# Mutating an antibody against a bacterial GNAT acetyltransferase

The target is a bacterial N-acetyltransferase of the GNAT family, whose members typically transfer an acetyl group from acetyl-CoA to an amine.

Target sequence: MSPTLRLATPDDAPALRELIAASARGLQRDDYSPAQIEAALRSAFGVDTQLIADATYFVAEAAGRPVACGGWSFRRTLFGGDDQPGRQAERLDPAREAARIRAFFVDPGWARQGLGRAILTRCESEARAAGFVAAELMATLPGVRLYAALGYQAAQPQEIPLAGGVTITFVPMRKAPL

The site centres on a loop (Q153 to P157) that runs into a strand (Q158 to P161), with another strand (T167 to V171) nearby. It also takes in helical residues, including L141 and V144, and an acidic loop carrying D30 and D31, close to Q36.

The binder is an antibody Fv, starting from these chains: VH: QVQLQESGPGLVKPSETLSLTCTVSGGSISGGNSAFGWIRQPPGKGLEWIGSIIGRTVTMYNPSLKSRVTISVDTSKNQFSLKMNSMTAADTAVYYCARLKGLPLSPTSTIKSFIFVYWGQGTLVTVSS VL: QSALTQPPSVSGAPGQRVAISCTGSSAFDFEKDGVHWYQQLPRTAPKLLIYGNTLRPSGVPDRFSGSQSGTSASLVITGLQPEDEADYFCQSWDTSLSAYVFGTGTKVTVL

Co-folded model of the target and the binder:
């Protein structure tokens, strides 16, 4: 019973919202407080329907349901779902700017089975084919090890504001060349 | 107000492992946005960052020390720790623990950085036979 | 290895102005990552003095100020006081090493 990788569709959005919530609540509590996780689920952790429309968001499916997701973008927005403030839909220049790695989540029951790596490898291949020579992202603390293992180098951590006066720490990471 | 206090041996023999603990009071180490680090200062010399731990799972280390250093957190004791193996005379220094915090957002600053805000008093570790 | 270079010492009489430079290689991006300054009085722990190139924490007198231009930063002390006699360290982030780096340190002597 090996998960199969496919493009996300608009009909996946309800199942993806459930997957993202389960992933955040199940896999991120060692590094973040419940208040941080719930605040992030209102904005920084969520479905980004532009990635689905752009055909750059992937789903790993097992027994007819999503068990992992993640994608990339040729647009400027660096993180967050549809409700994240400050979204920027402008296309990037592949010769001068890095592709964005976006919105990776894994079901807790499927963690550490290579799904994140499989999705990231596909994202990098597609970004390369689109002419990008670098990729960058904002990693959650639990996610840092995935990207480090695949050659991403960390910058210093940043505190990101969320609703209600809450902040959350992400780590910017970059890989060049892809 | 957050306070930090180092504890551990003042004397370590060459080739042995240094083990230091930093106890945090006046705040929880398991609170959101926790970030802590270790810095050392040889007598009469400058400051050297050893490493930091962010949350419970992300460690960053000075590349020159990375092979010998482990930093960990114990939330039940409100402590974080430094282990440094293969000590030599060159490792004689005052060892500080510190809390890092993200730079507050400001209309006049776009810098996103962590800074060493609270420091312990330091503990001298001498490496001698 | 990259370093943040500071003069070993500066001196001034009470009431005078002294400036401490902090110069980094291309591994540093002071505009993005900031330069921070710490004061270390004799036999004490360092204390945050300036952060984010120019900002003062509560309780730090306005006679202390910071600035940056390119790969160079400066801490200025105006109205120098005897209690300002200390070691001063800049600090920033080395992007190539992914490491926090402290400057070489400057001893300020009040004459």
């Amino acid at each position: 019973m090996s998960p199969t990788l496919r493009l996300a569709t608009p009909d996946d959005a309800p199942a993806l919202r459930e997957l993202i919530a389960a992933s955040a609540r199940g896999l991120q509590r060692d590094d973040y407080s419940p208040a941080q996780i719930e605040a992030a689920l209102r904005s920084a952790f969520g479905v980004d329907t532009q990635l689905i429309a752009d055909a750059t968001y992937f789903v790993a499916e097992a027994a007819g349901r999503p068990v992992a997701c993640g994608g990339w973008s040729f647009r400027r927005t660096l993180f967050g779902g549809d409700d994240q403030p400050g979204r920027q839909a402008e296309r990037l220049d592949p010769a001068r700017e890095a592709a964005r790695i976006r919105a990776f989540f894994v079901d807790p029951g499927w963690a550490r089975q290579g799904l994140g790596r499989a999705i990231l490898t596909r994202c990098e291949s597609e970004a390369r084919a689109a002419g990008f020579v670098a990729a960058e992202l904002m990693a959650t603390l639990p996610g840092v090890r995935l990207y480090a293992a695949l050659g991403y180098q960390a910058a210093q951590p940043q505190e990101i504001p969320l609703a209600g006066g809450v902040t959350i720490t992400f780590v910017p990471m970059r890989k060049a060349p892809l | 107000q957050v306070q930090l206090q180092e504890s551990g041996p003042g004397l370590v023999k060459p080739s042995e492992t240094l083990s230091l603990t930093c106890t945090v009071s006046g705040g929880s180490i398991s609170g959101g946005n926790s970030a802590f680090g270790w810095i050392r200062q040889p007598p009469g010399k400058g400051l050297e960052w050893i490493g930091s731990i962010i949350g419970r799972t992300v460690t960053m280390y000075n590349p020159s020390l990375k092979s010998r250093v482990t930093i960990s957190v114990d939330t039940s004791k409100n402590q974080f720790s430094l282990k440094m193996n293969s000590m030599t005379a060159a490792d004689t220094a005052v060892y500080y623990c510190a809390r890092l915090k993200g730079l507050p957002l400001s209309p006049t600053s776009t810098i996103k950085s962590f800074i060493f805000v609270y420091w312990g008093q330091g503990t001298l570790v001498t490496v001698s036979s | 290895q990259s370093a943040l270079t500071q003069p070993p010492s500066v001196s001034g009489a009470p009431g005078q102005r002294v400036a401490i430079s902090c110069t980094g290689s291309s591994a540093f991006d002071f505009e993005k990552d900031g330069v921070h300054w710490y004061q270390q009085l004799p036999r004490t722990a360092p204390k945050l003095l300036i952060y984010g190139n120019t900002l003062r924490p509560s309780g730090v007198p306005d006679r202390f100020s910071g600035s940056q231009s390119g790969t160079s930063a400066s801490l200025v002390i105006t109205g120098l006081q005897p209690e300002d006699e200390a070691d001063y360290f800049c600090q920033s982030w080395d992007t190539s090493l992914s490491a926090y780096v402290f400057g070489t340190g400057t001893k300020v002597t009040v004459l």

Heavy-chain residues carry the prefix H:, light-chain residues carry L:, and target residues have none. Numbering is sequential along each chain and follows no antibody scheme. Each mutant is compared with the parent, meaning the best design so far. All structures and outcomes here are computed predictions, with no experiment to confirm them.

Mutant 1. When L:L97H is introduced into the parent, predicted binding is essentially unchanged. The leucine in CDR-L3 only grazes Q153, and the histidine finds no lasting partner. A side chain this peripheral probably has little to gain or lose, and the parent stays.

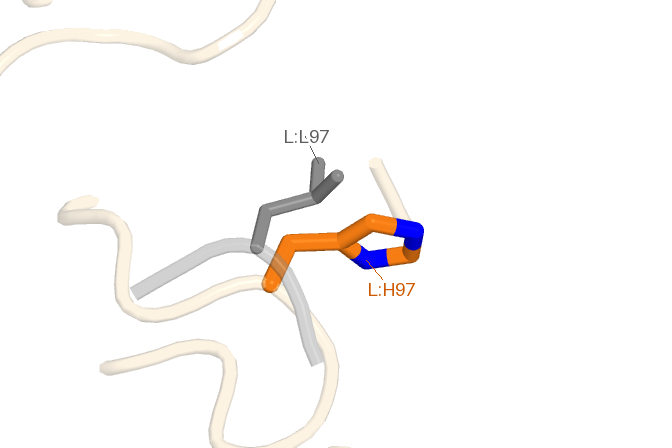
L:L97H, with no target residue near enough to draw; close-ups show the old side chain in gray, the new in orange and target residues in blue. Here and below, any dashes link polar atoms that lie close in one sampled model; the discussion ignores those that don't recur across predictions.

Mutant 2. In the L:S98D variant, predicted recognition of the target is about equal to the parent's. The CDR-L3 serine hydrogen-bonds to Q153 and the backbone of A154, while aspartate keeps only the Q153 bond. Bonds from L:S96 to Q153 and from H:N33 to T169 and the T167 backbone also disappear. The contacts do not explain why these losses cost so little. Serine stays.

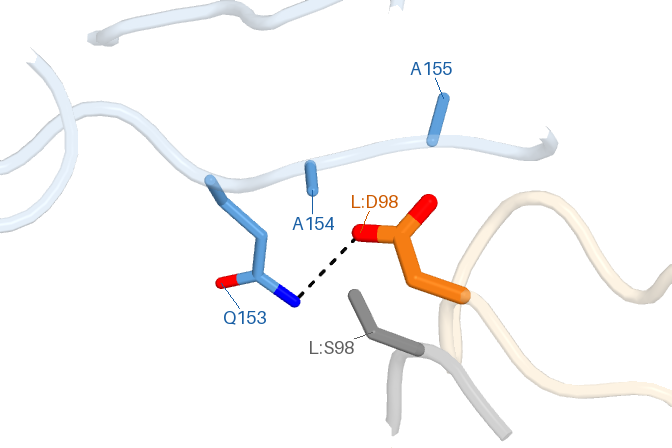
L:S98D beside target residues Q153, A154 and A155.

Mutant 3. For L:S96G, the predicted call is no real difference. This CDR-L3 residue hydrogen-bonds to Q153 through its backbone, which glycine does equally well. The side chain appears dispensable, but removing it brings no gain, so the parent stands.

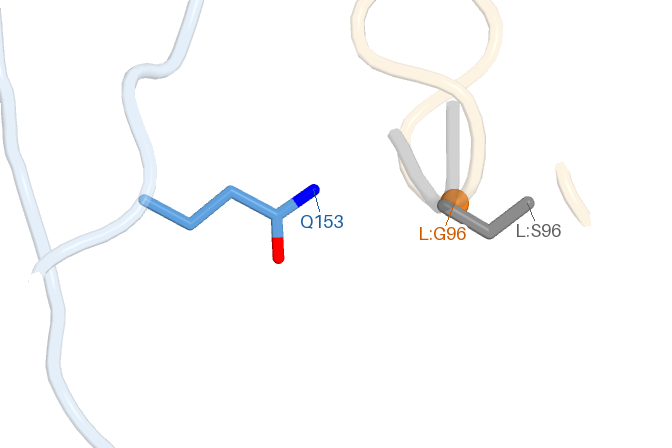
L:S96G beside target residue Q153.

Mutant 4. After L:D33F and L:W93F together, predicted affinity is sharply reduced. In CDR-L1, aspartate hydrogen-bonds to Q156, which the replacement phenylalanine only brushes, having no polar group to offer. In CDR-L3, tryptophan lies against A155 and Q156, while the smaller ring keeps only Q156. H:T57 also loses its hold on D31, suggesting a disturbance across the interface. The two mutations cannot be judged separately, and both are dropped.

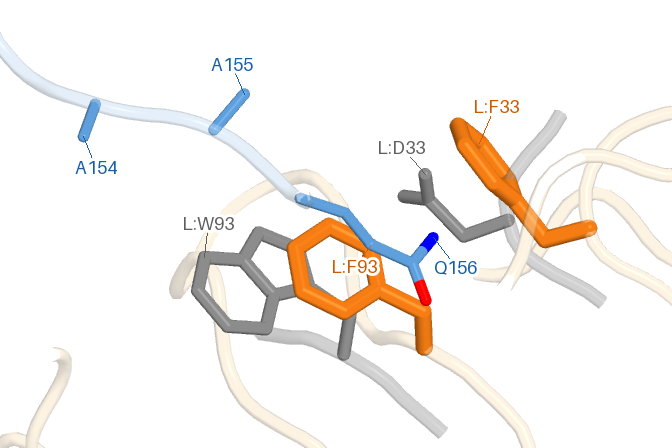
L:D33F and L:W93F with target residues A154, A155 and Q156.

Mutant 5. With H:I54L in the parent, modelled binding improves. Both side chains reach from CDR-H2 to L141 and P157, so the partners are the same. Leucine branches one carbon farther from the backbone than isoleucine, and may settle more comfortably against this nonpolar patch. This mutant becomes the parent.

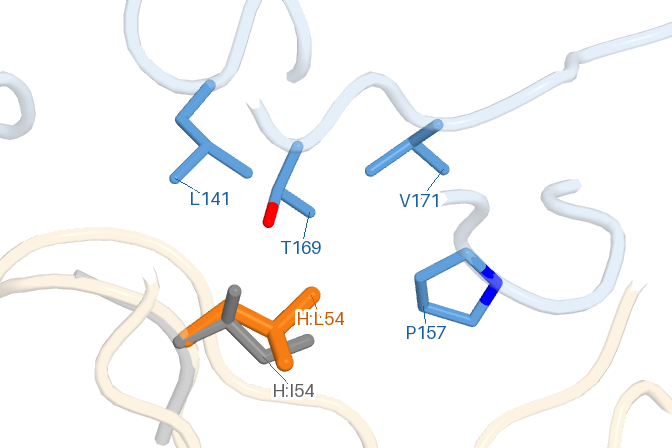
H:I54L among target residues L141, P157, T169 and V171.

Mutant 6. The H:G32Y variant is predicted to recognize the target less well than the parent. The CDR-H1 glycine sits at the edge of contact with Q36, while tyrosine rests against S33. A large ring may crowd this spot or shift the loop, outweighing the new contact. Glycine is retained.

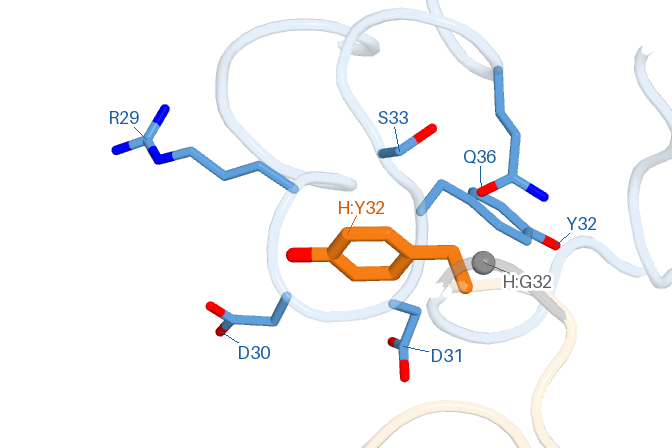
H:G32Y near target residues D30, D31, S33 and Q36.

Mutant 7. The computed verdict on L:T95V is little difference. Threonine and valine have similar shapes, and either one only skims Q153 from CDR-L3. The hydroxyl seems to contribute little here, and the parent is kept.

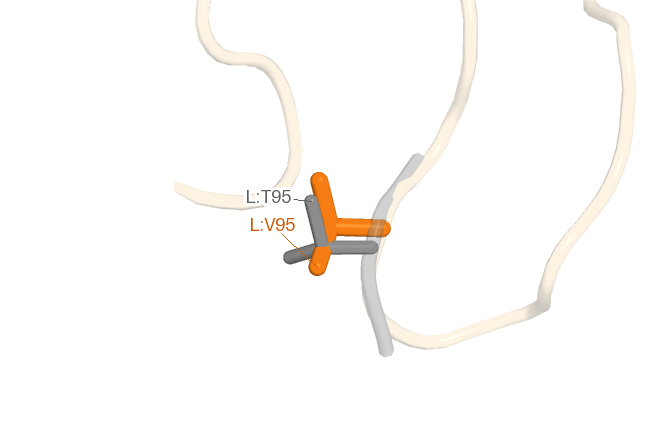
L:T95V, with no target residue near enough to draw.

Mutant 8. Expected affinity after H:K112Q is about the same. The CDR-H3 lysine lies along Q158 and bonds to Q156 through its backbone. Glutamine preserves both interactions and adds a hydrogen bond to Q158. That bond may merely replace one with water, and the positive charge seems unnecessary. Lysine stays.

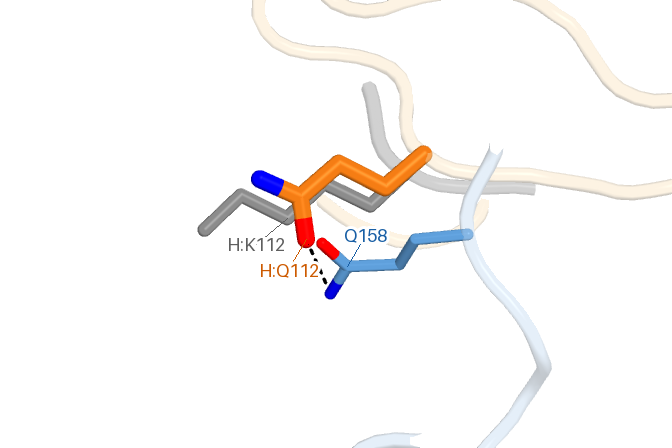
H:K112Q beside target residue Q158.

Mutant 9. When H:R56D enters the parent, predicted binding weakens. The backbone hydrogen bond from this CDR-H2 position to D31 survives, and the aspartate now sits against D30. That puts a negative charge beside two acidic residues, so repulsion is a likely cause. Arginine, which forms a salt bridge with D30 in the starting model though not in the current parent, is retained.

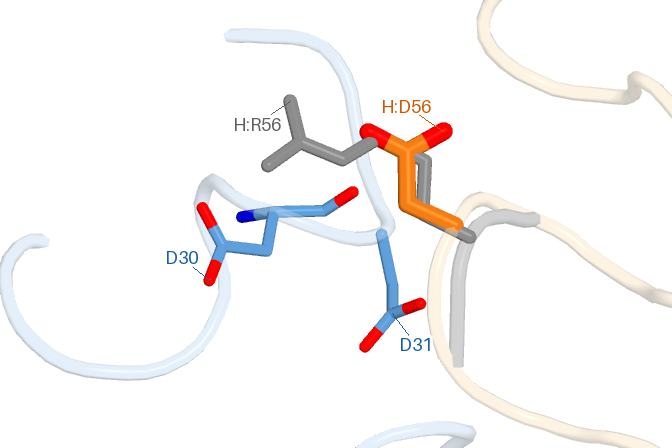
H:R56D beside target residues D30 and D31.

Mutant 10. In the variant combining H:N33S and L:W93Y, predicted recognition is far poorer than in the parent. The CDR-H1 asparagine hydrogen-bonds to Q36 and T167 and touches E159. The shorter serine keeps Q36 and gains a backbone-to-backbone bond with D31, but loses T167 and E159. Tyrosine stays against Q156 and bonds to its backbone, yet gives up A155. As in mutant 4, H:T57 comes away from D31. Replacing L:W93 is common to both mutants, which makes it a suspect, but it is never changed alone. Neither mutation is kept.

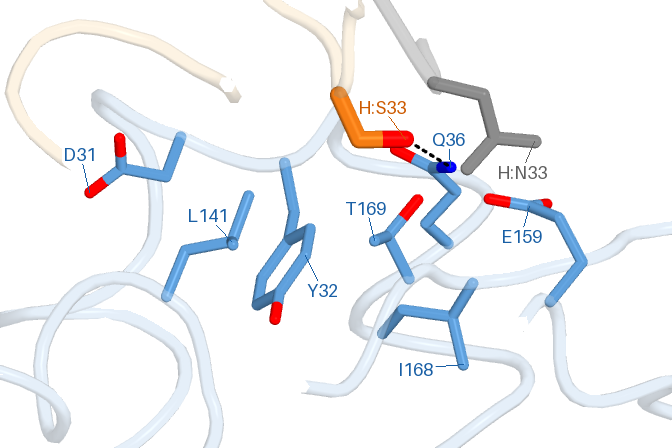
H:N33S with nearby target residues including D31, Q36, E159 and T169.

Mutant 11. For H:K112R, the prediction is no appreciable difference. Arginine repeats lysine's contact with Q158 and its backbone bond to Q156. Nearby, H:L105 gains contacts with Q158 and the E159 backbone, and H:F114 with T169, to no clear benefit. With lysine, glutamine and arginine all comparable, the position appears to accept a range of long polar side chains. The parent stands.

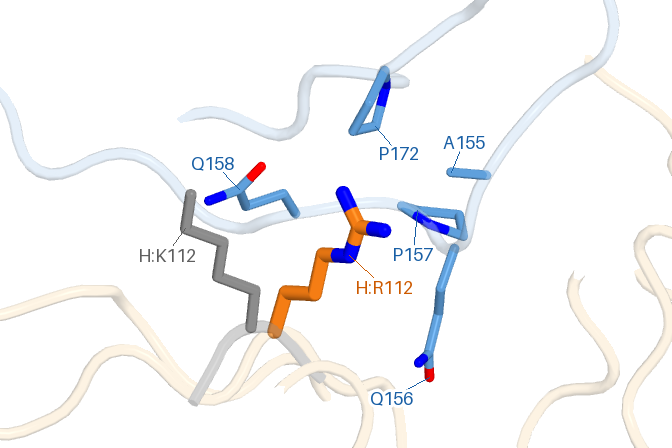
H:K112R beside target residues Q156, P157 and Q158.

Mutant 12. Predicted affinity after H:F114W and L:T95V is greatly reduced. The valine again only skims Q153, and since it is neutral alone in mutant 7, the tryptophan is the probable cause. The CDR-H3 phenylalanine lies across P157, Q158 and E159. Tryptophan loses Q158 but adds contact with Q156 and T169, plus a hydrogen bond to the P157 backbone. These contacts alone would not suggest such a drop; the larger ring may be forcing a poorer fit. Both mutations are dropped.

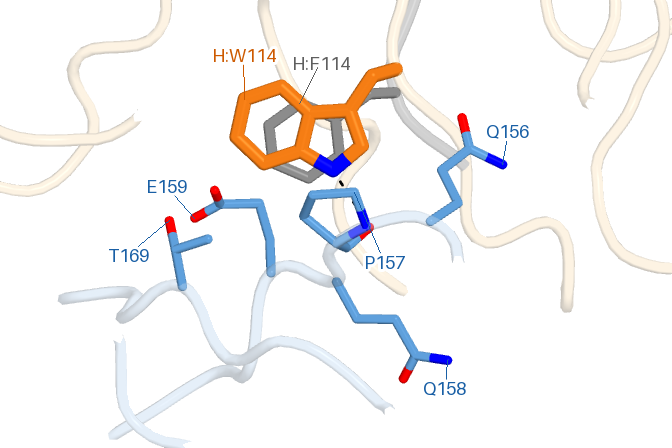
H:F114W against target residues Q156 to E159 and T169.

Mutant 13. Introducing H:L105M and L:S96Q leaves modelled binding essentially unchanged. The CDR-H3 leucine loosely borders Q158 to P161, and methionine is similarly loose near E159 and P161. Glutamine at L:96 keeps the backbone bond to Q153, just as serine and glycine do. Neither new side chain appears to gain a grip, and the parent stays.

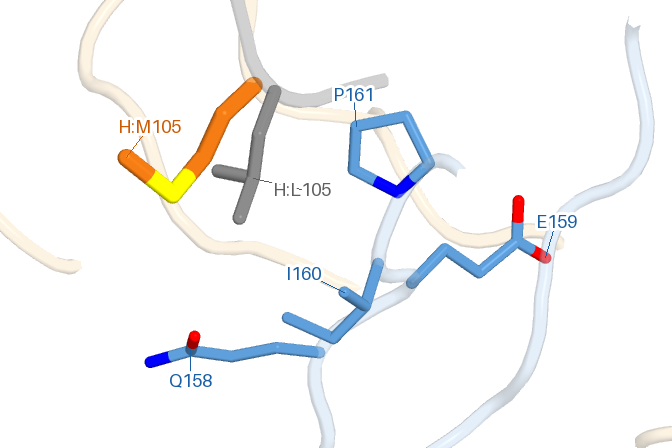
H:L105M alongside target residues Q158 to P161.

Mutant 14. The H:V58A variant has better predicted recognition than the parent. Although smaller, alanine still meets L141 and V144 from CDR-H2, and H:F114 gains contact with T169. Trimming the valine may let the antibody seat more closely against the helix. This mutant is the new parent.

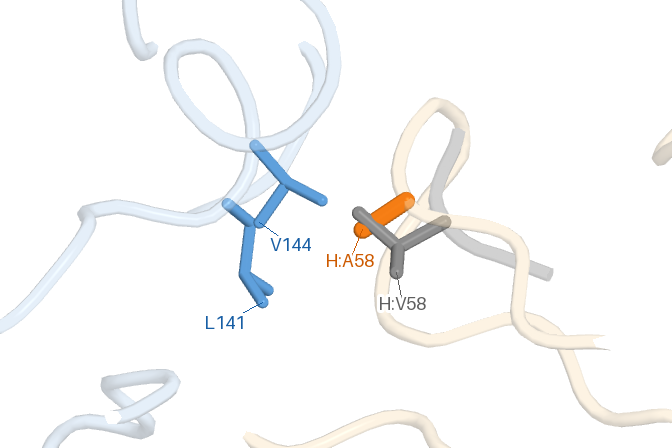
H:V58A against target residues L141 and V144.

Mutant 15. The predicted call on H:G32A is about even. Glycine only grazes S33 and Q36, whereas alanine's methyl group rests on Q36. The neighbouring H:N33 picks up contact with E159 and a bond to the T169 backbone. Taken with the tyrosine result, this suggests room for a small side chain but little reward for it. Glycine stays.

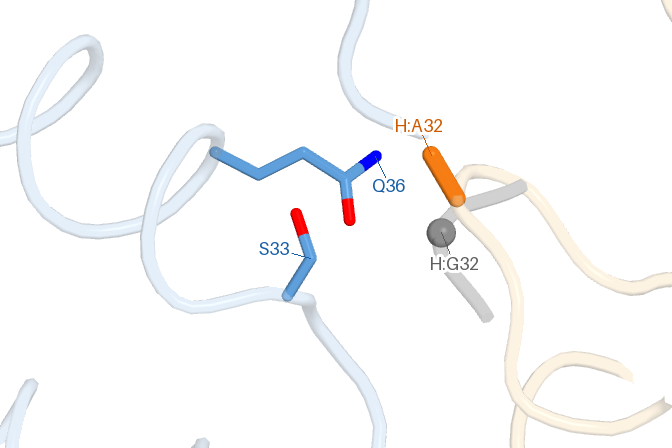
H:G32A beside target residues S33 and Q36.

Mutant 16. After H:M60F and H:I111T, predicted affinity is improved. In CDR-H2, methionine touches P157, while phenylalanine spans P157 and V171, covering more nonpolar surface. In CDR-H3, isoleucine has no stable partner, but threonine hydrogen-bonds to Q158 and lies against I160. The loop's other contacts shift: H:K112 leaves Q158 and pairs backbones with E159, while H:S113 and H:F114 lose their bonds to Q156. H:N33 gains contact with E159 and the T169 backbone. Either mutation could be responsible for the improvement, and both are carried forward.

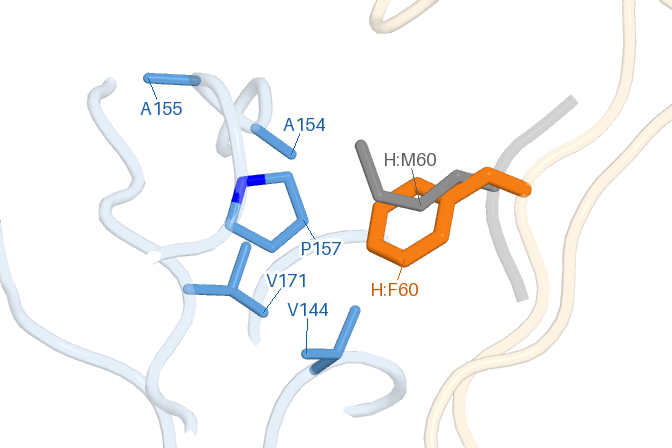
H:M60F near target residues P157 and V171.

The best design overall is mutant 16, carrying H:I54L, H:V58A, H:M60F and H:I111T. Its predicted binding is far better than that of the starting antibody, and its interface is modelled with confidence.

Final sequences: VH: QVQLQESGPGLVKPSETLSLTCTVSGGSISGGNSAFGWIRQPPGKGLEWIGSILGRTATFYNPSLKSRVTISVDTSKNQFSLKMNSMTAADTAVYYCARLKGLPLSPTSTTKSFIFVYWGQGTLVTVSS VL: QSALTQPPSVSGAPGQRVAISCTGSSAFDFEKDGVHWYQQLPRTAPKLLIYGNTLRPSGVPDRFSGSQSGTSASLVITGLQPEDEADYFCQSWDTSLSAYVFGTGTKVTVL

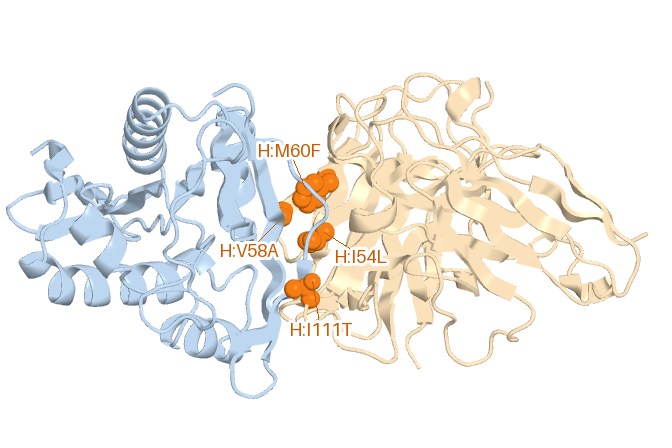
The final complex, with the target in pale blue, the binder in pale orange and side chains that differ from the start as orange spheres.

So what does this target want from a binder? The predictions favor well-fitted nonpolar side chains over L141, P157 and V171: leucine at H:54, a small alanine at H:58, and phenylalanine at H:60, the last supported only together with threonine at H:111 facing Q158 and I160. Phenylalanine at H:114 covers P157, E159 and T169.

Around that core, the models favor polar partners: H:R56 and H:T57 at the acidic D30 and D31, H:N33 bridging Q36, T167 and T169, and L:D33 bonding to Q156, with L:W93 lying over A155 to P157. The evidence for these last three comes from contacts and double mutants, so their individual importance is uncertain. L:95 to L:98, H:105 and H:112 tolerate the substitutions tried, without predicted gain.

The predictions argue against a negative charge at H:56, a bulky ring at H:32, a larger ring at H:114, and the paired changes that replace L:W93 and detach H:T57 from D31. Extra contacts alone are a poor guide here, and side chains of suitable size, shape and charge fare best in the models.